# A nanobody against RecX, change by change

The surface covered here belongs to the regulatory protein RecX from an Alphaproteobacteria bacterium. It is built from helices and short connecting loops, and it mixes leucines and aromatic rings with small, polar and charged side chains. The binder is a 114-residue nanobody with three variable loops, CDR1 to CDR3, on a framework. Every structure and binding effect described here comes from computation, not measurement.

Target sequence: MNIKTQNTSAPKQKKRTPRPPKKITPTYLHNAGLYYLQRFAASSAHFREVMMRKVKKSCHYHKDQNYEDCAQMVDALVEQFASSGLLDDSAYTRGVVTSLRRSGKSRRAIIAKLKQKGLSDDMIERTLTAYDDDSAGSSADAELTAALNFARKKRLGPFTRDKETPPEKALASMARAGFSYDVCKTVLEMEPKAAQARLTHRYF

Starting binder: DVQLQESGGGLVQAGGSLRLSCAASGSTGSIYLMGWWRQAPGKEREFVARITSDGDTRLADSVKGRFTISIDSAENTLALQMNRLKPEDTAVYYCFALASGLYWGQGTQVTVSS

In silico complex, binder last:
Amino acid sequence: MNIKTQNTSAPKQKKRTPRPPKKITPTYLHNAGLYYLQRFAASSAHFREVMMRKVKKSCHYHKDQNYEDCAQMVDALVEQFASSGLLDDSAYTRGVVTSLRRSGKSRRAIIAKLKQKGLSDDMIERTLTAYDDDSAGSSADAELTAALNFARKKRLGPFTRDKETPPEKALASMARAGFSYDVCKTVLEMEPKAAQARLTHRYF
Amino acid sequence: DVQLQESGGGLVQAGGSLRLSCAASGSTGSIYLMGWWRQAPGKEREFVARITSDGDTRLADSVKGRFTISIDSAENTLALQMNRLKPEDTAVYYCFALASGLYWGQGTQVTVSS
């Protein structure tokens, strides 16, 4: 017997209990996956991890579910999204590299970020090298350009407005950002006009 | 944020052609992949085609040889050239983009009559 309750009073200020997790079905996972991707870009490995957290929570609550069967549904979803282009680790990696290089991130910082996103070392290194070769002609030139952008943004070395930052503090800042000593030295010893010109006309 | 607007849908006889377009606006510099899905009446959405920012293309087996996907970077517009259309191509076609997340257009109806 279904009894409909109608609350016509003004809503009370209430503590809300968490809704119980839904049971795992292919349709549920598909919809949850699309919802996640509408908010966040993801590698296949990170996407799988997110879906598996839902499976783990659901199987803990609904004990009549087989965990391995649910995990196989997640693996099928990952493959479906990969074959349909919603997950594309190569394209994702290129996108992240592009964004981080444009914001002046070092090779080490980019590698660390992409590993955090679940991408393999081999894919990261191949993608970053290919991007740097295409965009700057070499990995060394791309790293130097990124270091110049970092120093400009932080007003270090040739980009300082006065001599407020001691040389050793500027070096430490760049090293924490992941730039090698040789790159830091090159940037911090560069003449102000040469540094500005390199960022403005590096393709001529 | 990315906004997507499809155009070019309509009614066409079997064997005919249509060209769909998808204009992207907003934070388009972060887009690394664009493509098309479709949804026929009473069916789930299915992948049609996608293109990456470096020009790598992929098409579903059901449309290979008939559809071509391209980007006009000067106009920031994704295109889907659909040739030798069949009644089973009848669907709402959705543009999508991958950037900071997944973005969808509103869809454009393609109807292929026999």

Numbering runs sequentially along each chain rather than following an antibody scheme. Each round changes the working design, meaning the best binder so far, and is compared with it. At the outset, the binder has no reliably predicted position on RecX.

## CDR1 and the other loops

Round 1 changes Y to F at position 32 in CDR1 and R to G at position 50 in CDR2. The resulting complex is likely looser than with the working design. The binder gives up a hydroxyl and a long, positively charged side chain, but neither version docks convincingly, so contacts cannot explain the decline.

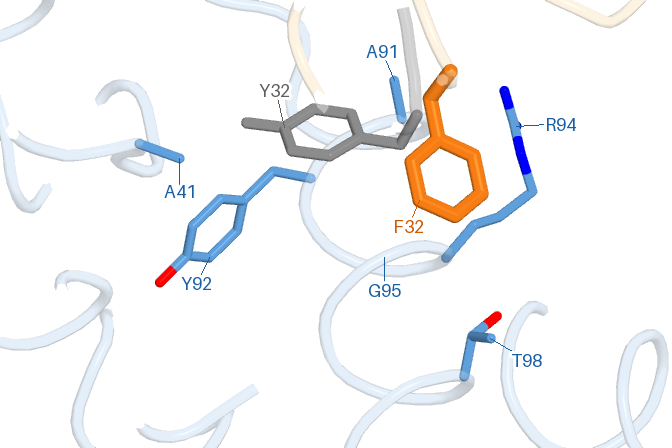
Y to F at position 32, with the old side chain gray, the new one orange and target residues, including A91, Y92 and R94, blue. The close-ups each come from a single predicted structure, whose polar contacts are dashed; the text follows the consensus of the predictions, so the two can differ.

Round 2 changes Y to D at position 32 and A to Q at position 99 in CDR3. After these changes, the binder is expected to lose affinity. An acid replaces a ring and an amide replaces a methyl group, yet placement stays uncertain, and neither change can be singled out.

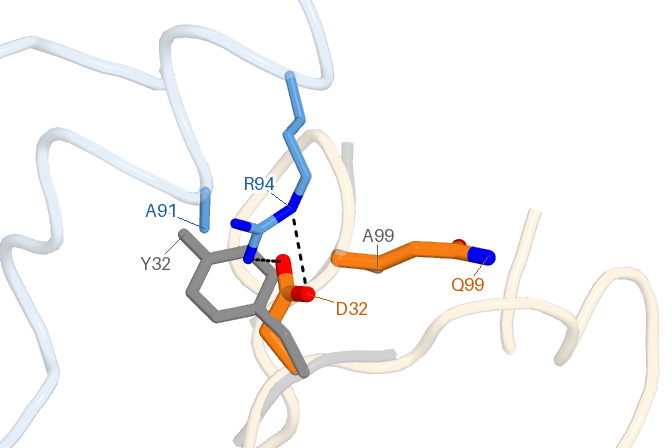
Y to D at position 32 and A to Q at position 99, with the old binder laid onto the new pose near target A91 and R94.

Round 3 changes only Y to I at position 32. Predicted affinity turns out about the same. A branched hydrocarbon does no more than the ring to settle the binder, and the starting sequence remains the working design.

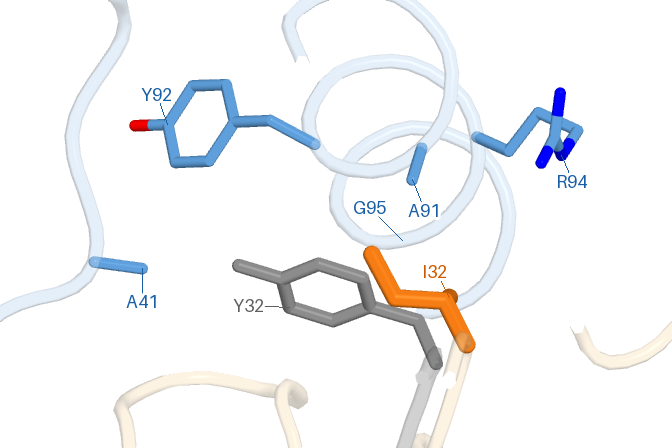
Y to I at position 32, shown with target A41, A91, Y92, R94 and G95.

Round 4 changes L to I at position 33, also in CDR1. Under this variant, interaction with the target is predicted to be strongly favoured. The binder now takes a well-defined position, with I33 resting against target D88 and A91. Isoleucine has the same atoms as leucine but branches closer to the backbone, which may steady the loop or fit this shallow patch better. The change is carried forward.

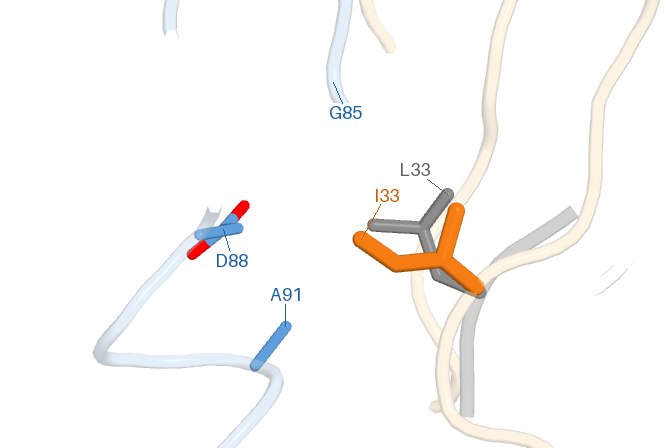
L to I at position 33, shown with target G85, D88 and A91.

## CDR2 and CDR3 around target L86 and D88

Round 5 changes R to H at position 50 and L to I at position 102 in CDR3. Predicted affinity for the target is sharply reduced. In the working design, binder R50 lies against target G85 and forms a salt bridge with D88. Binder L102 nestles against target L37, Q38 and L86, with a hydrogen bond between its backbone and that of L37. The variant has no dependable placement. Histidine is shorter than arginine and mostly uncharged, while isoleucine redistributes the bulk of leucine, so either could be responsible.

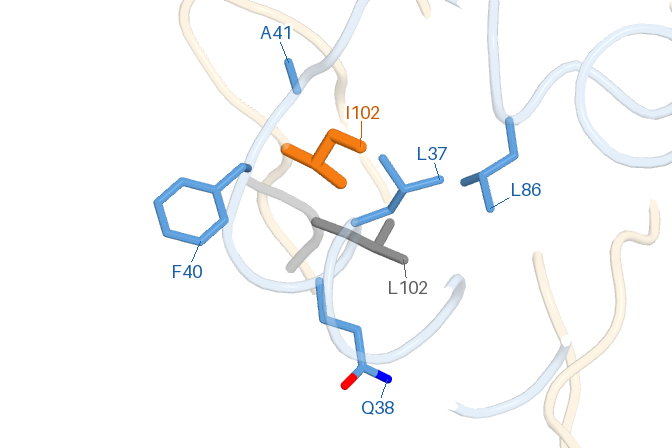
L to I at position 102, shown with target L37, Q38, F40, A41 and L86.

Round 6 changes F to Y at position 96 and G to I at position 101, both in CDR3. This complex is likely looser than with the working design. Either ring at 96 meets target L86. Binder G101 only grazes the target stretch from L37 to A41, whereas I101 presses against Q38, R39 and F40. Meanwhile, binder Y32 loses target A41 and Y92, and binder R50 loses G85. Added bulk may nudge the binder out of its seat, so a local gain can cost contacts elsewhere.

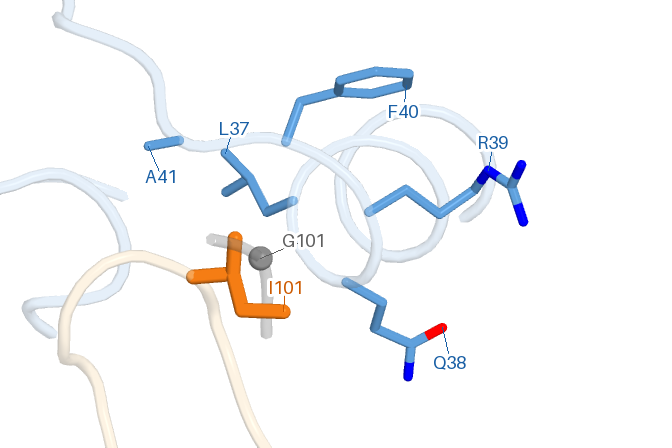
G to I at position 101, beside the target stretch from L37 to A41.

Round 7 changes T to Y at position 52 in CDR2. The binder is expected to suffer a large loss in affinity. Its T52 sits against target A91, and with tyrosine there the model can no longer place the binder with confidence. The larger ring may lack room in these surroundings. The round 4 binder remains the working design.

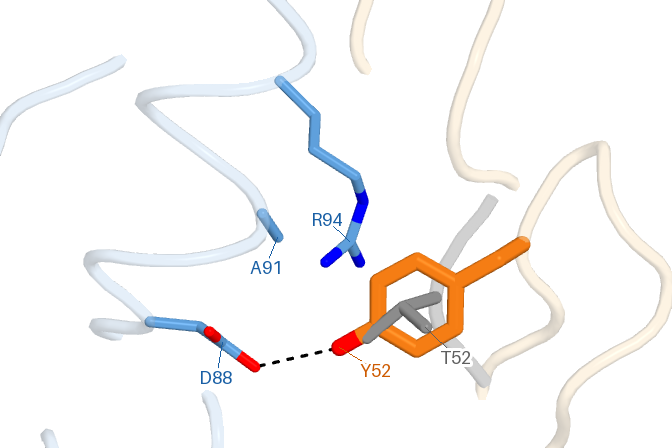
T to Y at position 52, shown with target D88, A91 and R94.

## CDR1 and CDR2 along the helix bearing target A91

Round 8 combines Y to T at position 32 with T to Y at position 52. Predicted affinity turns out higher. Binder Y32 had spread over target A41, A91, Y92 and G95, while the smaller T32 hydrogen-bonds to the backbone of A91 and touches A91 and R94. Position 52 trades its contact with A91 for packing and a hydrogen bond with target D88.

The whole binder shifts. Its S30 gains target T98, I33 gains G85, and framework W37 gains H30. It gives up the salt bridges from its R50 to target D88 and from its D54 to R94, along with the hydrogen bond from its R58 to the backbone of target A82. Since Y52 alone fares badly, shrinking position 32 plausibly permits an arrangement that accommodates the new ring. T32 is untested alone, and the pair is carried forward together.

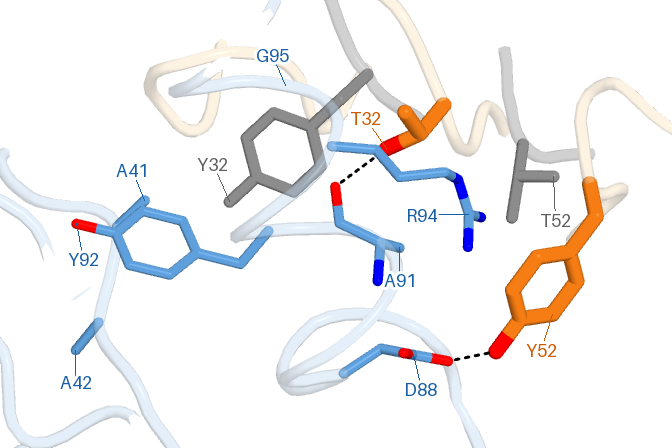
Y to T at position 32 and T to Y at position 52, near target D88, A91, Y92 and R94.

Round 9 changes G to S at position 29 in CDR1. Interaction with the target is predicted to be essentially unaffected. The glycine skims target T98 and R102, whereas serine touches and hydrogen-bonds to R102, and binder S30 picks up target S99. A bond at the rim may merely replace one with water. The change is not kept.

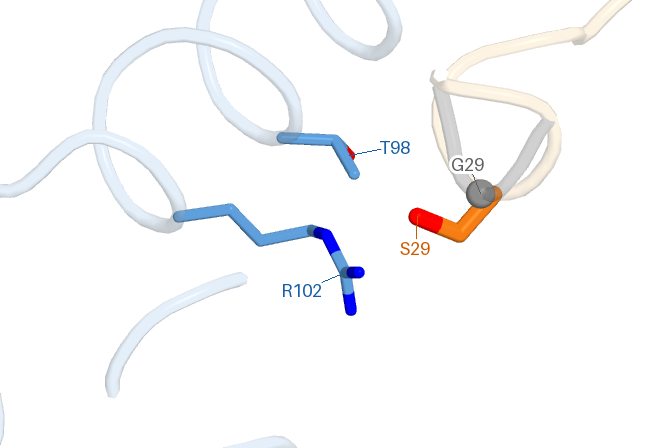
G to S at position 29, beside target T98 and R102.

Round 10 pairs G to S at position 29 with R to G at position 58 in CDR2. Predicted affinity is roughly unchanged. Binder S29 again bonds to target R102, while position 58 loses its contact with target S83 and finds no lasting replacement. That contact appears dispensable. The round 8 binder remains the working design.

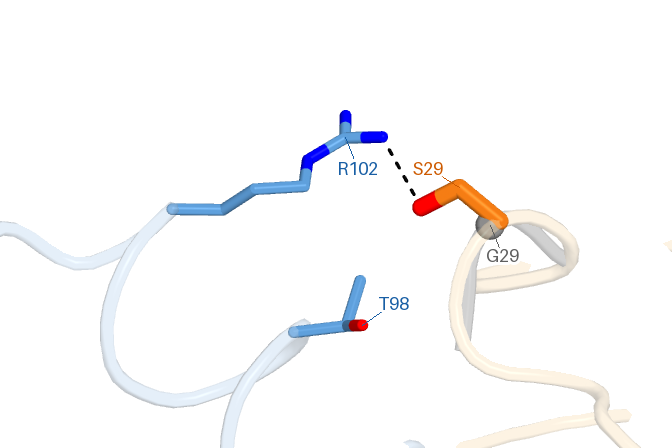
G to S at position 29 in the paired variant, with target T98 and R102.

## CDR3 and CDR2 across the central patch

Round 11 changes L to M at position 102. The complex is likely far looser than with the working design. Binder L102 fits against target L37 and L86, and with methionine no clear docking emerges. Both side chains are hydrophobic, so the site seems to need the compact, branched shape of leucine as well.

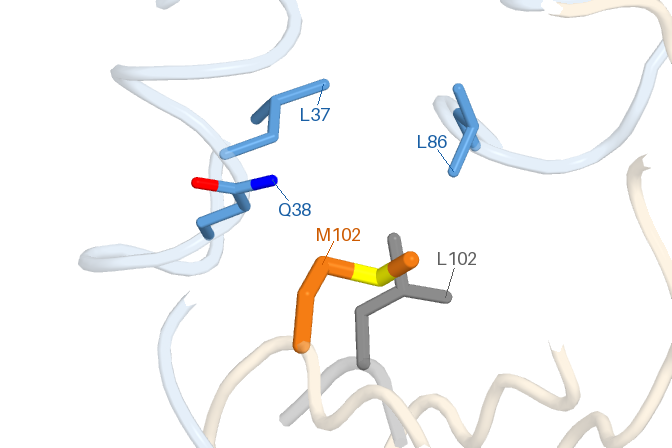
L to M at position 102, shown with target L37, Q38 and L86.

Round 12 changes A to G at position 99 and S to T at position 100, both in CDR3. The binder is expected to keep about the same affinity. Before and after, these residues only brush the target around Y92, G95 and V96, and binder L98 loses its packing against target A91. Such light contacts may leave room for small substitutions. The pair is not adopted.

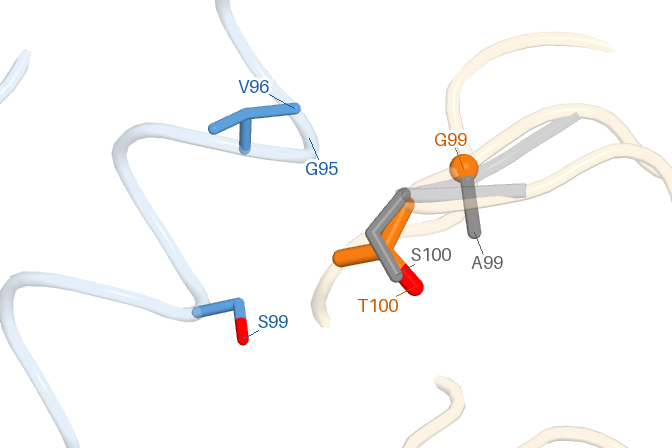
S to T at position 100 and A to G at position 99, near target G95, V96 and S99.

Round 13 changes L to D at position 102. Predicted affinity turns out much lower. The fit against target L37 and L86 gives way to uncertain placement. Burying a charge between leucines is costly, and aspartate also lacks the shape that methionine fails to supply.

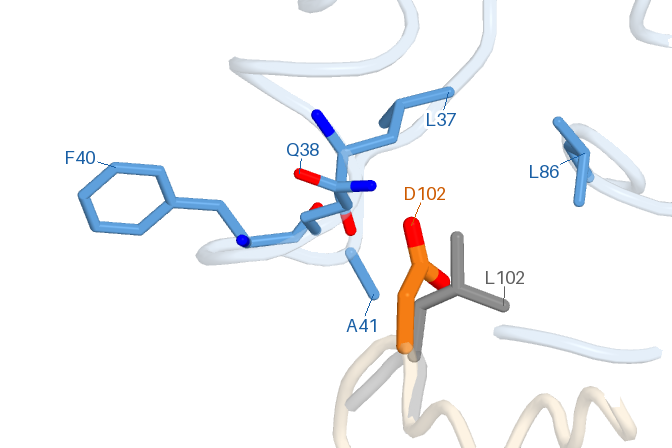
L to D at position 102, with the variant laid onto the earlier design's pose near target L37, Q38 and L86.

Round 14 changes R to L at position 50 and R to N at position 58. Interaction with the target is predicted to be strongly disfavoured. Binder R50 had rested on target S84 and G85, and binder R58 on S83, but the variant cannot be placed reliably. Because glycine is tolerated at 58, suspicion falls on position 50, where leucine lacks arginine's reach and polar tip. That position is never changed alone, however.

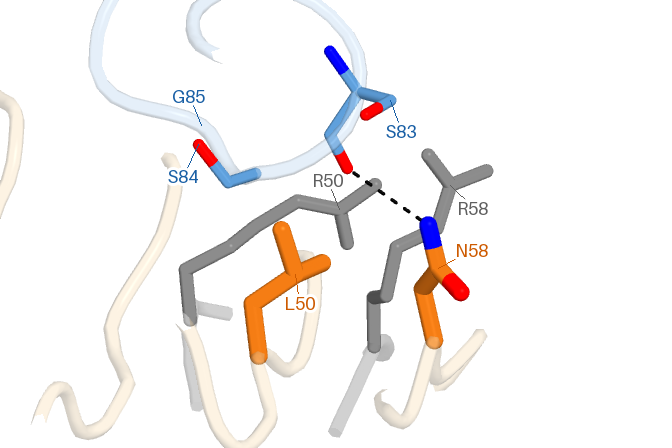
R to L at position 50 and R to N at position 58, with target S83, S84 and G85.

Round 15 changes R to G at position 58 and A to G at position 99. Predicted affinity for the target is improved. Position 58 lets go of target S83, position 99 still just skims Y92, G95 and V96, and binder L98 loosens against target A91. These contacts do not explain the gain. Each glycine has already appeared in a neutral pair, so neither earns the credit alone. Both are carried forward.

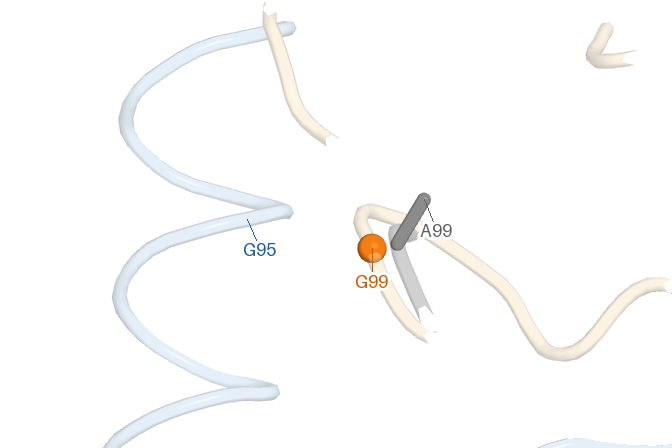
A to G at position 99, beside target G95.

Round 16 changes L to P at position 98 in CDR3. The complex is likely much looser than with the working design. Binder L98 lightly touches target A41, G85, L86, D88, A91 and Y92, while proline reaches only G85 and L86. Binder T32 also loses its hydrogen bond and packing with A91, and binder I33 loses D88. Proline constrains the backbone and may distort CDR3 enough to unseat CDR1.

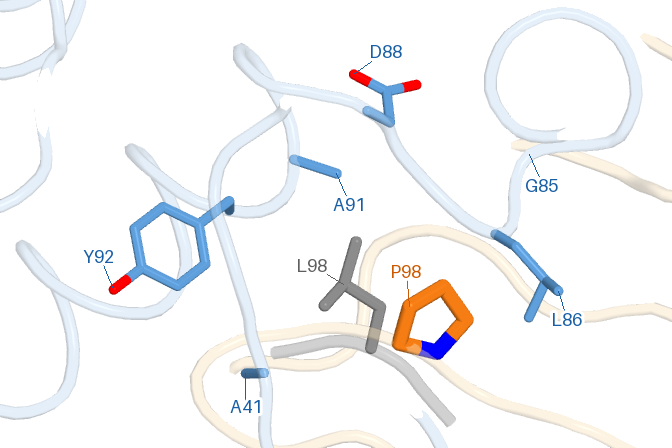
L to P at position 98, shown with target A41, G85, L86, D88, A91 and Y92.

## What the RecX surface asks of a binder

The best design overall comes from round 15 and carries T32, I33, Y52, G58 and G99. It has a confidently modelled interface and is predicted to bind far better than the starting nanobody.

Final binder: DVQLQESGGGLVQAGGSLRLSCAASGSTGSITIMGWWRQAPGKEREFVARIYSDGDTGLADSVKGRFTISIDSAENTLALQMNRLKPEDTAVYYCFALGSGLYWGQGTQVTVSS

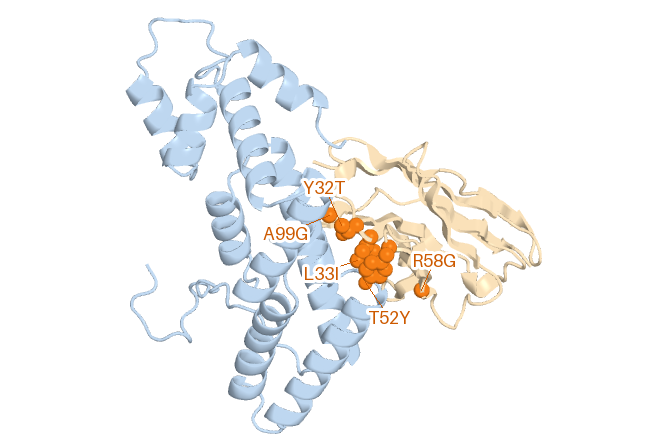
The whole final complex, with the target pale blue, the binder pale orange and side chains that differ from the start as orange spheres.

The predictions favour hydrophobic cover over target L37 and L86. Binder L102 meets both, and neither methionine nor aspartate can stand in for it. Binder F96 joins it at L86. The framework, which is never varied, contributes too: W37 spans target H30, L34, F81, S84 and L86, while W104 meets Q38 and L86 and hydrogen-bonds to the backbone of L37.

Around target G85, D88 and A91, the predictions favour isoleucine at binder position 33, and a small hydroxyl-bearing threonine at 32 paired with tyrosine at 52. That pair hydrogen-bonds to the backbone of A91 and to D88. Binder R50, which finally bonds to the backbone of target S83 and rests on S84, looks worth keeping, though the evidence comes only from paired changes.

Glycines at binder positions 58 and 99 are favoured together, while an extra hydrogen bond from position 29 brings no predicted benefit. The modelling argues against proline at 98, tyrosines at both 32 and 52, and tyrosine at 96 combined with isoleucine at 101.